User: The target is ribosomal processing cysteine protease Prp from Brachyspira: MASLVYIVYNSDSIMKCITVEGHAGIKKSGEGYEVCIALSILAQAMYKALIHTVGKKFLKYKTDDGLLSLELINIDKLDADKKKEYELVSNGYLIGIKSLIKEYPDFIKYKEEYKNGT

The starting binder is a nanobody, numbered sequentially: EVQLQASGGGLVQPGGSLRLSCAASGIDFPVSEMSWYRQAPGKQREVVATILNPRLAEYQDSVEGRFTISRDMAKNTVYLQMNSLKPEDTAVYFCNAQDYSNGVKSYWGQGTQVTVSS

Here is the predicted structure of the unmutated complex.
Amino acid sequence: MASLVYIVYNSDSIMKCITVEGHAGIKKSGEGYEVCIALSILAQAMYKALIHTVGKKFLKYKTDDGLLSLELINIDKLDADKKKEYELVSNGYLIGIKSLIKEYPDFIKYKEEYKNGT
Amino acid sequence: EVQLQASGGGLVQPGGSLRLSCAASGIDFPVSEMSWYRQAPGKQREVVATILNPRLAEYQDSVEGRFTISRDMAKNTVYLQMNSLKPEDTAVYFCNAQDYSNGVKSYWGQGTQVTVSS
């Protein structure tokens, strides 16, 4: 009954990819349902904000039943101003995620990974 | 067998600097959120600084601009650089790790004494 949040950072500690996996079929009110909604809203808000800042061509976004992923691509082509905007938006997302985990620790499993390379 | 080894405390004059270190073993870096707490005599333990990722940290208002938290992922170590120390900063300082991978598990180090006195 727990959602998984998985964040991958590149070697410069830039958030490269987020993946949110939920348990499909929970549609009734309860802390698990509200947490799934909150996770989806945070990810969708991040994606929409990034479309309007860095642009859709730098993003891969996929939603399937119980799975959401967002990836920053072509980082080498992103200028310094756009990288700063990306970091501001992704930091806001991270703050929201950590707040949810602290409030609902039984409903969210969390994993971070740092990868070499770009 | 989680161990958090805090060190670097001592006696310093007002305006001086200290650097605290906390080496972690037995926890899953990087999935842990690292924090520094302090407890003055007769006071409750309070959070001083939290590092959410190497590029994002949060600070108690009274220390912002003077203290810097940082993390070395390769050494599983968190640091607190304390500058412009004031008598009000006198406390036992504790490091904390919150491991989010299986709910929120909190681990505490032994404290290190910081004394700021003329």
């Amino acid at each position: 009954m727990a959602s998984l949040v998985y964040i991958v950072y590149n070697s410069d500690s830039i958030m490269k990819c987020i993946t949110v996996e939920g348990h499909a079929g929970i549609k009734k009110s309860g802390e698990g349902y509200e947490v799934c909604i909150a996770l989806s809203i945070l990810a969708q808000a991040m994606y929409k904000a990034l479309i309007h800042t860095v642009g859709k061509k730098f993003l891969k976004y996929k939603t399937d039943d119980g799975l959401l992923s967002l990836e920053l691509i072509n980082i080498d082509k992103l200028d310094a101003d756009k990288k700063k905007e990306y970091e501001l938006v992704s930091n806001g997302y991270l703050i929201g995620i950590k707040s949810l985990i602290k409030e609902y620790p039984d409903f969210i499993k969390y994993k971070e990974e740092y990868k070499n390379g770009t | 067998e989680v161990q958090l080894q805090a060190s670097g405390g001592g006696l310093v004059q007002p305006g001086g600097s200290l650097r605290l270190s906390c080496a972690a073993s037995g926890i899953d870096f990087p999935v842990s959120e690292m924090s520094w707490y302090r407890q003055a005599p007769g006071k409750q333990r309070e959070v001083v600084a939290t590092i959410l990722n190497p590029r994002l940290a949060e600070y108690q208002d009274s220390v912002e601009g003077r203290f810097t938290i940082s993390r070395d992922m390769a050494k599983n170590t968190v640091y607190l650089q304390m500058n412009s120390l004031k008598p009000e900063d006198t406390a036992v300082y504790f490091c904390n790790a919150q491991d989010y991978s299986n709910g929120v598990k909190s681990y505490w180090g032994q404290g290190t004494q910081v004394t700021v006195s003329s």

Expert: All structures and outcomes here are predictions, with no binder made or tested in a laboratory.

User: What does Arg55→Leu/Ser101→Ile do to the binder? Arg55, in CDR2, lies against target Ser13 and Ile14 and forms a salt bridge with Glu87. Ser101, in CDR3, grazes target Lys109 and Tyr110.

Expert: The modelled interface deteriorates sharply, and no reliable binding pose emerges. Both positions trade a polar side chain for a hydrophobic one, but their effects cannot be separated. The starting design remains the baseline.

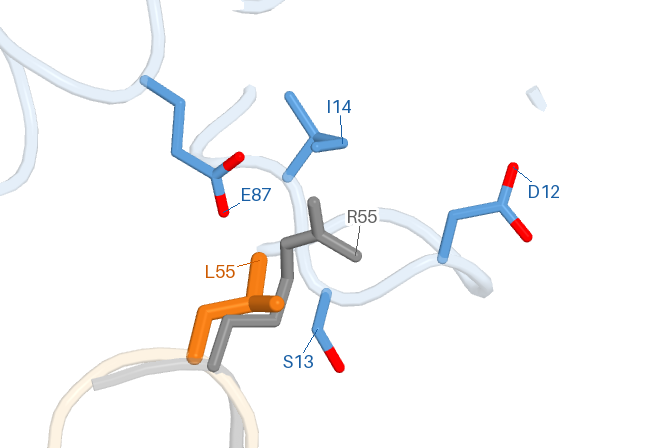
Arg55→Leu, laid onto the earlier pose near target Ser13, Ile14 and Glu87, with the old side chain gray, the new one orange and target residues blue. In every panel, a dashed line is a polar contact in that particular model; the text counts only contacts that most of the models share.

User: And Arg55→Lys alone, which keeps the positive charge facing target Glu87?

Expert: The modelled interface is about as good as before, so Arg55 stays. Lysine keeps the salt bridge and the contact with target Ser13, and hydrogen-bonds to the backbone of Asp12. Binder Asn53 and Tyr100, however, lose their hydrogen bonds to target Tyr9 and Tyr110. The gains and losses may cancel.

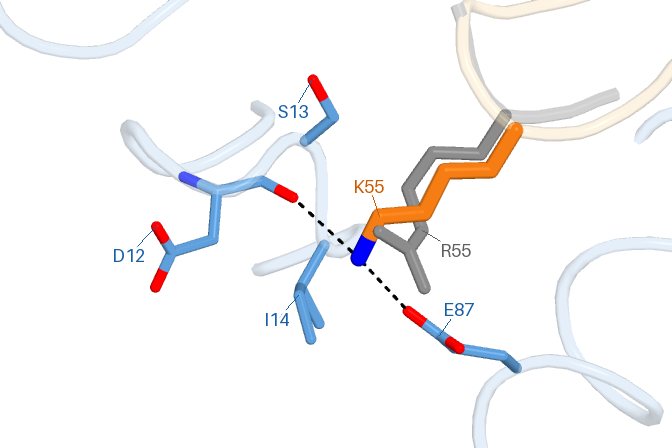
Arg55→Lys beside target Asp12, Ser13, Ile14 and Glu87.

User: Binder Val31, in CDR1, rests against target Lys111. How does Val31→Asp fare?

Expert: The modelled interface deteriorates, leaving the pose uncertain. An acid might seem a natural partner for lysine, but target Glu112 is also nearby and could repel it. The loop may also simply prefer compact, nonpolar valine.

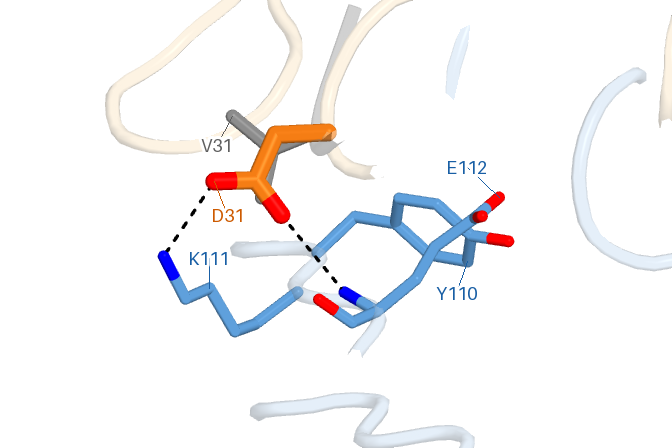
Val31→Asp near target Tyr110, Lys111 and Glu112.

User: What about Leu56→Asn? This CDR2 leucine sits against Asn91 and Ile95 on a target helix.

Expert: This mutant is set aside, as the modelled interface deteriorates and the binder has no dependable placement. Asparagine is similar in size but polar, so it probably cannot replace leucine's hydrophobic contact with target Ile95.

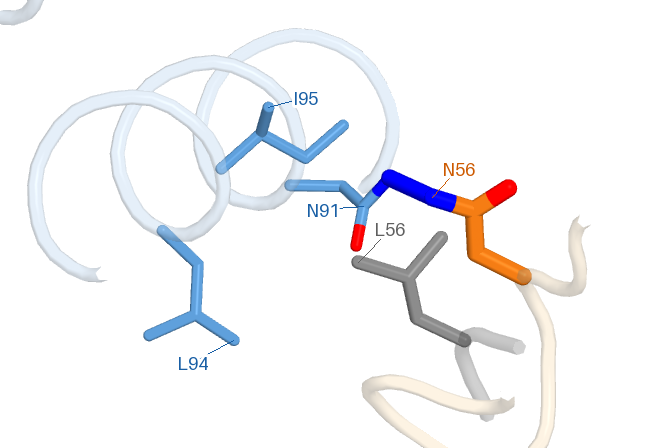
Leu56→Asn near target Asn91, Leu94 and Ile95.

User: Take Arg55→Asn/Tyr100→Gln. Binder Arg55 holds the salt bridge to target Glu87. Tyr100, in CDR3, contacts target Lys98, Ile101, Lys102 and Tyr110, and its backbone hydrogen-bonds with that of Tyr110.

Expert: The modelled interface improves, and this mutant becomes the baseline. Asn55 gives up the salt bridge and hydrogen-bonds to the backbone of target Asp12. Gln100 hydrogen-bonds to target Lys98 while keeping the Ile101 and Tyr110 contacts, including the backbone bond. Binder Val104 loses touch with target Ile101. Neutral amides may suit these polar edges, though neither substitution can be credited alone.

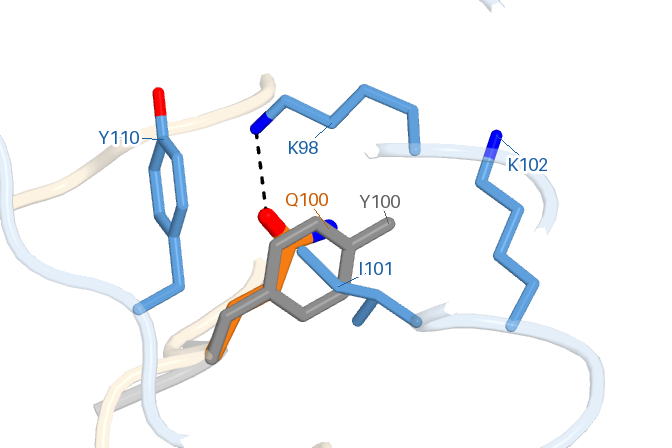
Tyr100→Gln among target Lys98, Ile101, Lys102 and Tyr110.

User: Binder Pro54, in CDR2, nestles against target Ser13 and Tyr114. What happens with Pro54→Phe?

Expert: There is a large deterioration in the modelled interface, with no credible pose. The aromatic ring may be too big for this space, and removing proline also frees a backbone that may need to be constrained.

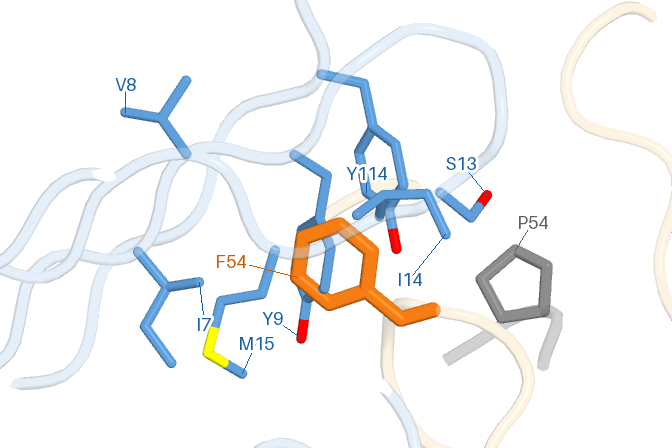
Pro54→Phe, laid onto the earlier pose near target Tyr9, Ser13, Ile14 and Tyr114.

User: And Pro54→Val/Gln100→Phe? Besides the proline's contacts, this changes the binder glutamine that hydrogen-bonds to target Lys98 and touches Ile101 and Tyr110.

Expert: The modelled interface holds roughly level, and the baseline is kept. Val54 only brushes target Ser13 and Tyr114, while Phe100 recovers the contacts tyrosine once made. Binder Glu33 and Leu52 gain contacts with target Lys98, and Val104 returns to target Ile101. Both substitutions may be tolerated, or one may offset the other.

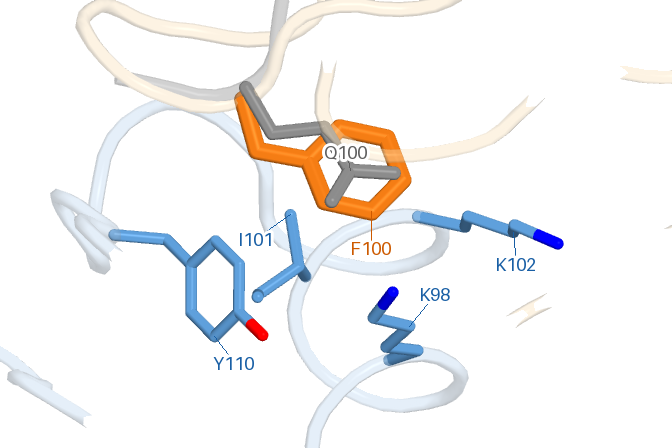
Gln100→Phe among target Lys98, Ile101, Lys102 and Tyr110.

User: What of Glu58→Val/Gly103→Ile? Binder Glu58 only skims target Ile95, and Gly103 skims target Pro105 and Ile108.

Expert: The modelled interface deteriorates severely, and the pose becomes unreliable. Glycine permits tight turns and close approaches that branched isoleucine does not, so CDR3 may be distorted or crowded. The loss of Glu58 could contribute too.

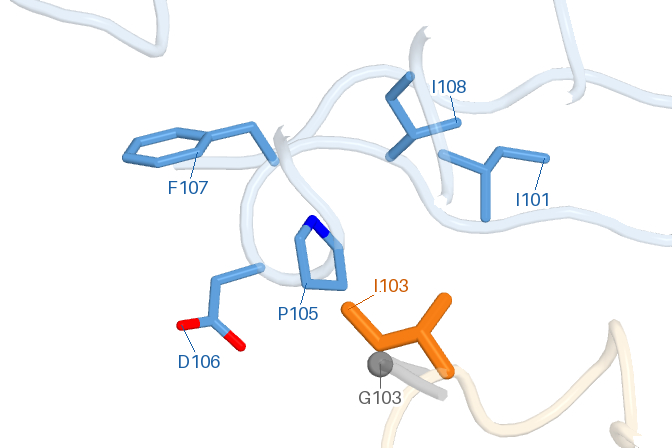
Gly103→Ile, laid onto the earlier pose near target Ile101, Pro105 and Ile108.

User: How about Leu56→Thr/Gln100→Thr? Binder Leu56 covers target Asn91 and Ile95, and Gln100 reaches target Lys98, Ile101 and Tyr110.

Expert: No trustworthy pose results, and the modelled interface deteriorates greatly. Threonine may be too short to stand in for either residue. That fits the earlier setback with Asn56, although this pair does not show which position matters more.

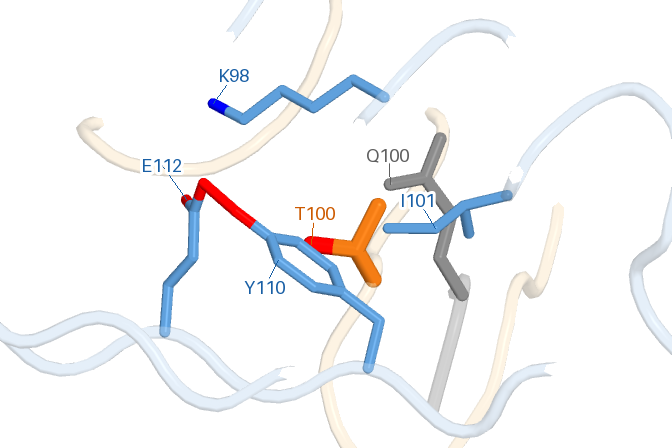
Gln100→Thr near target Lys98, Ile101, Tyr110 and Glu112.

User: Binder Ser101 has only slight contact with target Lys109 and Tyr110. What does Ser101→Lys do?

Expert: On its own it makes the modelled interface deteriorate drastically, and the binder cannot be placed with confidence. A long cationic side chain may crowd the target strand or be repelled by its lysines. Since Ile101 also appeared in a much poorer binder, a small residue seems preferable.

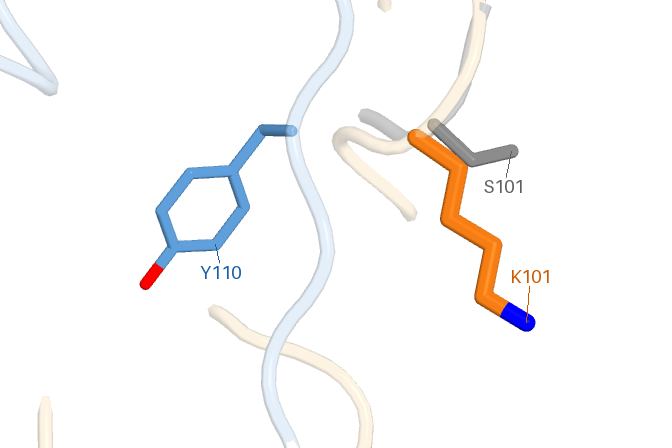
Ser101→Lys near target Tyr110.

User: Binder Ser32, in CDR1, makes no persistent contact with the target. What comes of Ser32→Asn?

Expert: The modelled interface improves greatly, giving a new baseline. Asn32 lies against target Tyr110 and Glu112, hydrogen-bonds to Glu112, and uses its backbone to hydrogen-bond to Lys98.

CDR3 shifts as well. The backbone bond with target Tyr110 passes from binder Gln100 to Ser101, binder Asn102 meets target Lys109, and binder Val104 moves from target Pro105 to Ile101. The longer amide probably reaches partners that serine cannot, letting one residue link the target's helix and strand.

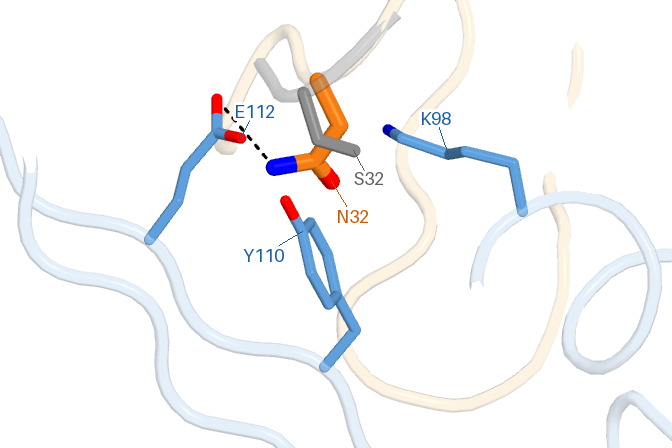
Ser32→Asn beside target Lys98, Tyr110 and Glu112.

User: From there, what does Pro54→Ser do? The binder's proline still sits against target Ser13 and Tyr114.

Expert: The modelled interface deteriorates markedly. Ser54 instead touches target Tyr9 and hydrogen-bonds to Asn91, while binder Asn53 leaves target Leu94 for Glu112 and Tyr114. Binder Asn55 loses its bond to target Asp12, and Asn32 loses its packing against Glu112. Despite the new hydrogen bonds, CDR2 seems to settle less favorably, perhaps because it needs a compact, nonpolar residue here.

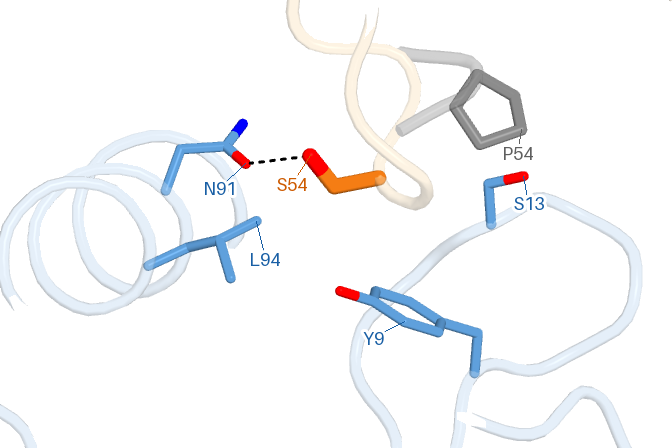
Pro54→Ser, with the old binder laid onto the new pose, near target Tyr9, Ser13, Asn91 and Leu94.

User: In this baseline, binder Val31 just grazes target Glu112. How does Val31→Leu compare?

Expert: The modelled interface deteriorates. Leucine makes the same faint contact, and binder Val104 slips off target Ile101. The local contacts do not explain the result, but with aspartate also faring poorly, valine may matter for the shape of CDR1.

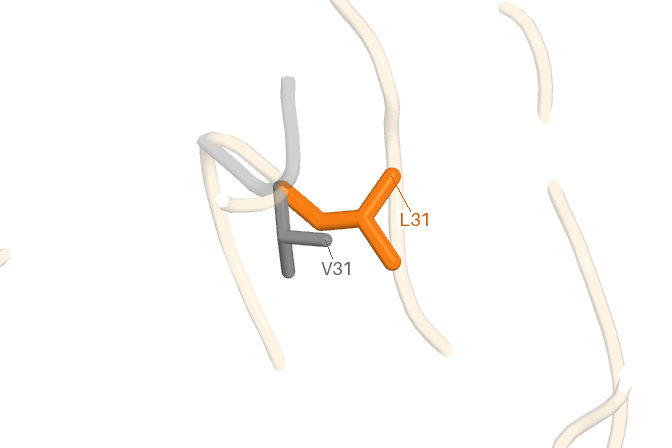
Val31→Leu, with no target residue close enough to be drawn.

User: What about Asn32→Ser/Glu58→Thr? Binder Asn32 engages target Lys98, Tyr110 and Glu112, while Glu58 is at the fringe of target Ile95.

Expert: The modelled interface suffers a steep deterioration. Neither new residue keeps a stable target contact. Binder Glu33 loses its salt bridge to target Lys98, Asn53 leaves target Leu94, and Ser101 loses its backbone bond with target Tyr110. Undoing Ser32→Asn is the likely main cause, given that substitution's effect alone, though Thr58 may add to it.

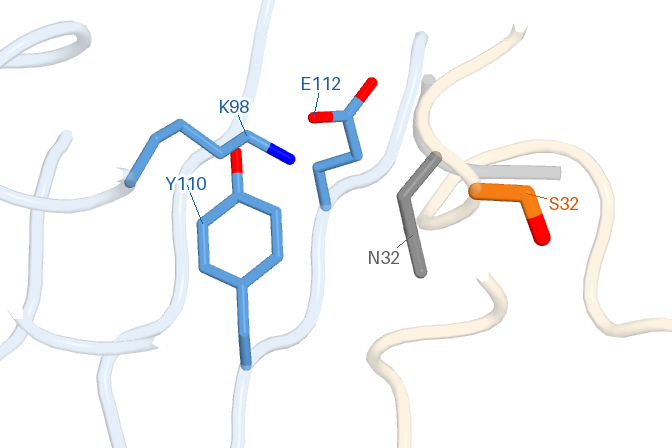
Asn32→Ser near target Lys98, Tyr110 and Glu112.

User: Consider Ser101→Gly/Asn102→Arg. Binder Ser101 pairs its backbone with target Tyr110, and binder Asn102 leans on target Lys109.

Expert: Here the modelled interface deteriorates substantially. Gly101 hardly reaches the strand, Arg102 finds no lasting partner, and the backbone bond reverts to binder Gln100. Binder Asn32 also loses target Glu112. Glycine may loosen the loop, and arginine may be repelled by target Lys109; either could be responsible.

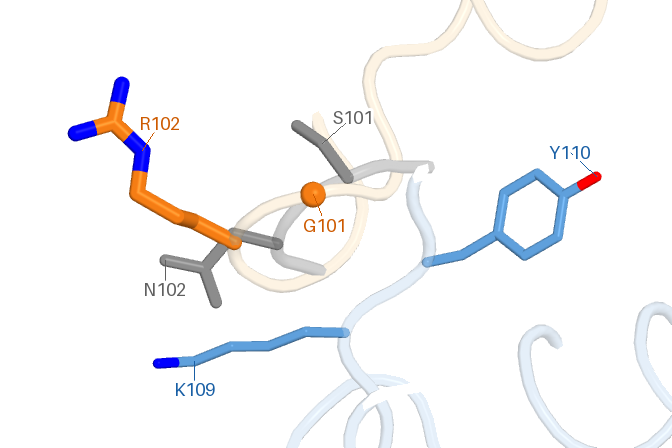
Ser101→Gly/Asn102→Arg near target Lys109 and Tyr110.

User: Binder Glu33 forms salt bridges with target Lys98 and Lys102. What is the effect of Glu33→Asp?

Expert: The modelled interface deteriorates, even with the charge preserved. Asp33 pairs with target Lys98 but not Lys102, and neighboring binder Asn32 loses its hydrogen bonds to target Lys98 and Glu112. Binder Gln100 again takes up the backbone bond with target Tyr110. Glutamate's extra carbon probably lets it span both lysines without pulling CDR1 out of place.

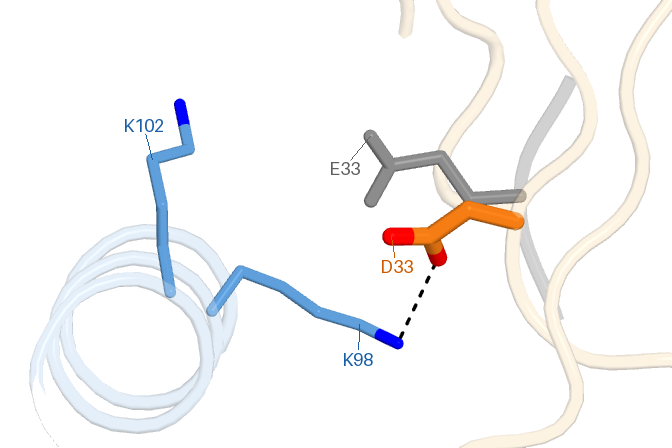
Glu33→Asp facing target Lys98 and Lys102.

User: And Leu52→Tyr/Asn53→Val? Binder Leu52 lightly touches target Leu94, Ile95, Lys98 and Lys102, and Asn53 sits against target Tyr9 and Leu94.

Expert: The modelled interface deteriorates heavily, without a convincing pose. Tyrosine may be too bulky beside the helix, and branched valine may not adopt the turn that asparagine allows. The two effects cannot be told apart.

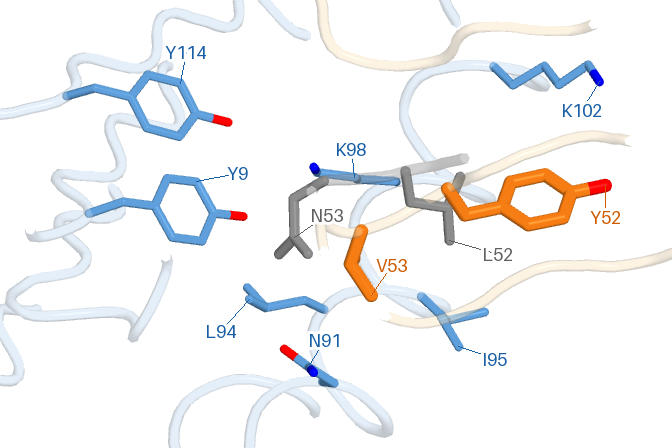
Leu52→Tyr/Asn53→Val near target Tyr9, Leu94, Ile95, Lys98 and Lys102.

User: Which design comes out best, and what does this target want from a binder?

Expert: The best carries Ser32→Asn/Arg55→Asn/Tyr100→Gln, and its modelled interface is confidently placed and greatly improved over the start. Its sequence is: EVQLQASGGGLVQPGGSLRLSCAASGIDFPVNEMSWYRQAPGKQREVVATILNPNLAEYQDSVEGRFTISRDMAKNTVYLQMNSLKPEDTAVYFCNAQDQSNGVKSYWGQGTQVTVSS

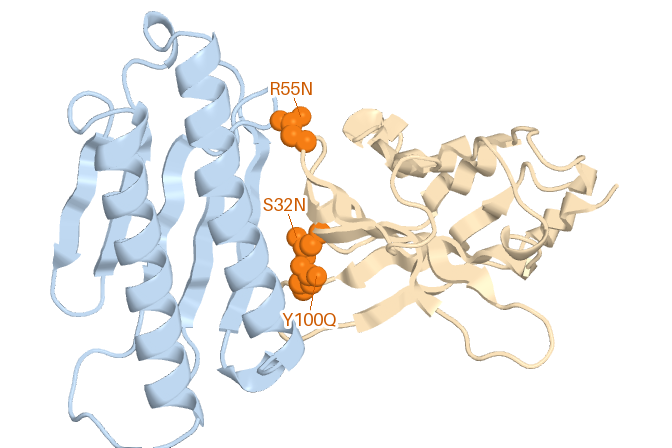
The final complex, with the target pale blue, the binder pale orange and the side chains that differ from the start as orange spheres.

In CDR1, the predictions favor an amide at position 32 that reaches target Tyr110 and Glu112, the clearest single gain. Beside it they favor glutamate at 33, long enough to pair with target Lys98 and Lys102, and valine at 31.

In CDR2, they favor Asn53 against target Tyr9 and Leu94, compact Pro54 against target Ser13 and Tyr114, and hydrophobic Leu56 against target Ile95. Binder Asn55 hydrogen-bonds to the backbone of target Asp12 and Ser13, and a salt bridge to Glu87 appears dispensable. Framework Met73 also contacts target Tyr114, though it was never varied.

In CDR3, they favor a long side chain at 100, glutamine or perhaps an aromatic, against target Lys98 and Ile101. Small binder Ser101 pairs its backbone with target Tyr110, with Asn102 and Val104 resting on target Lys109 and Ile101.

The predictions argue against shortening binder Glu33, making Leu56 polar, putting serine or a large ring at 54, and placing lysine at 101. Paired substitutions also caution against adding bulk at 52, 102 or 103. Light contact with this target does not, by itself, mean there is room for a larger side chain.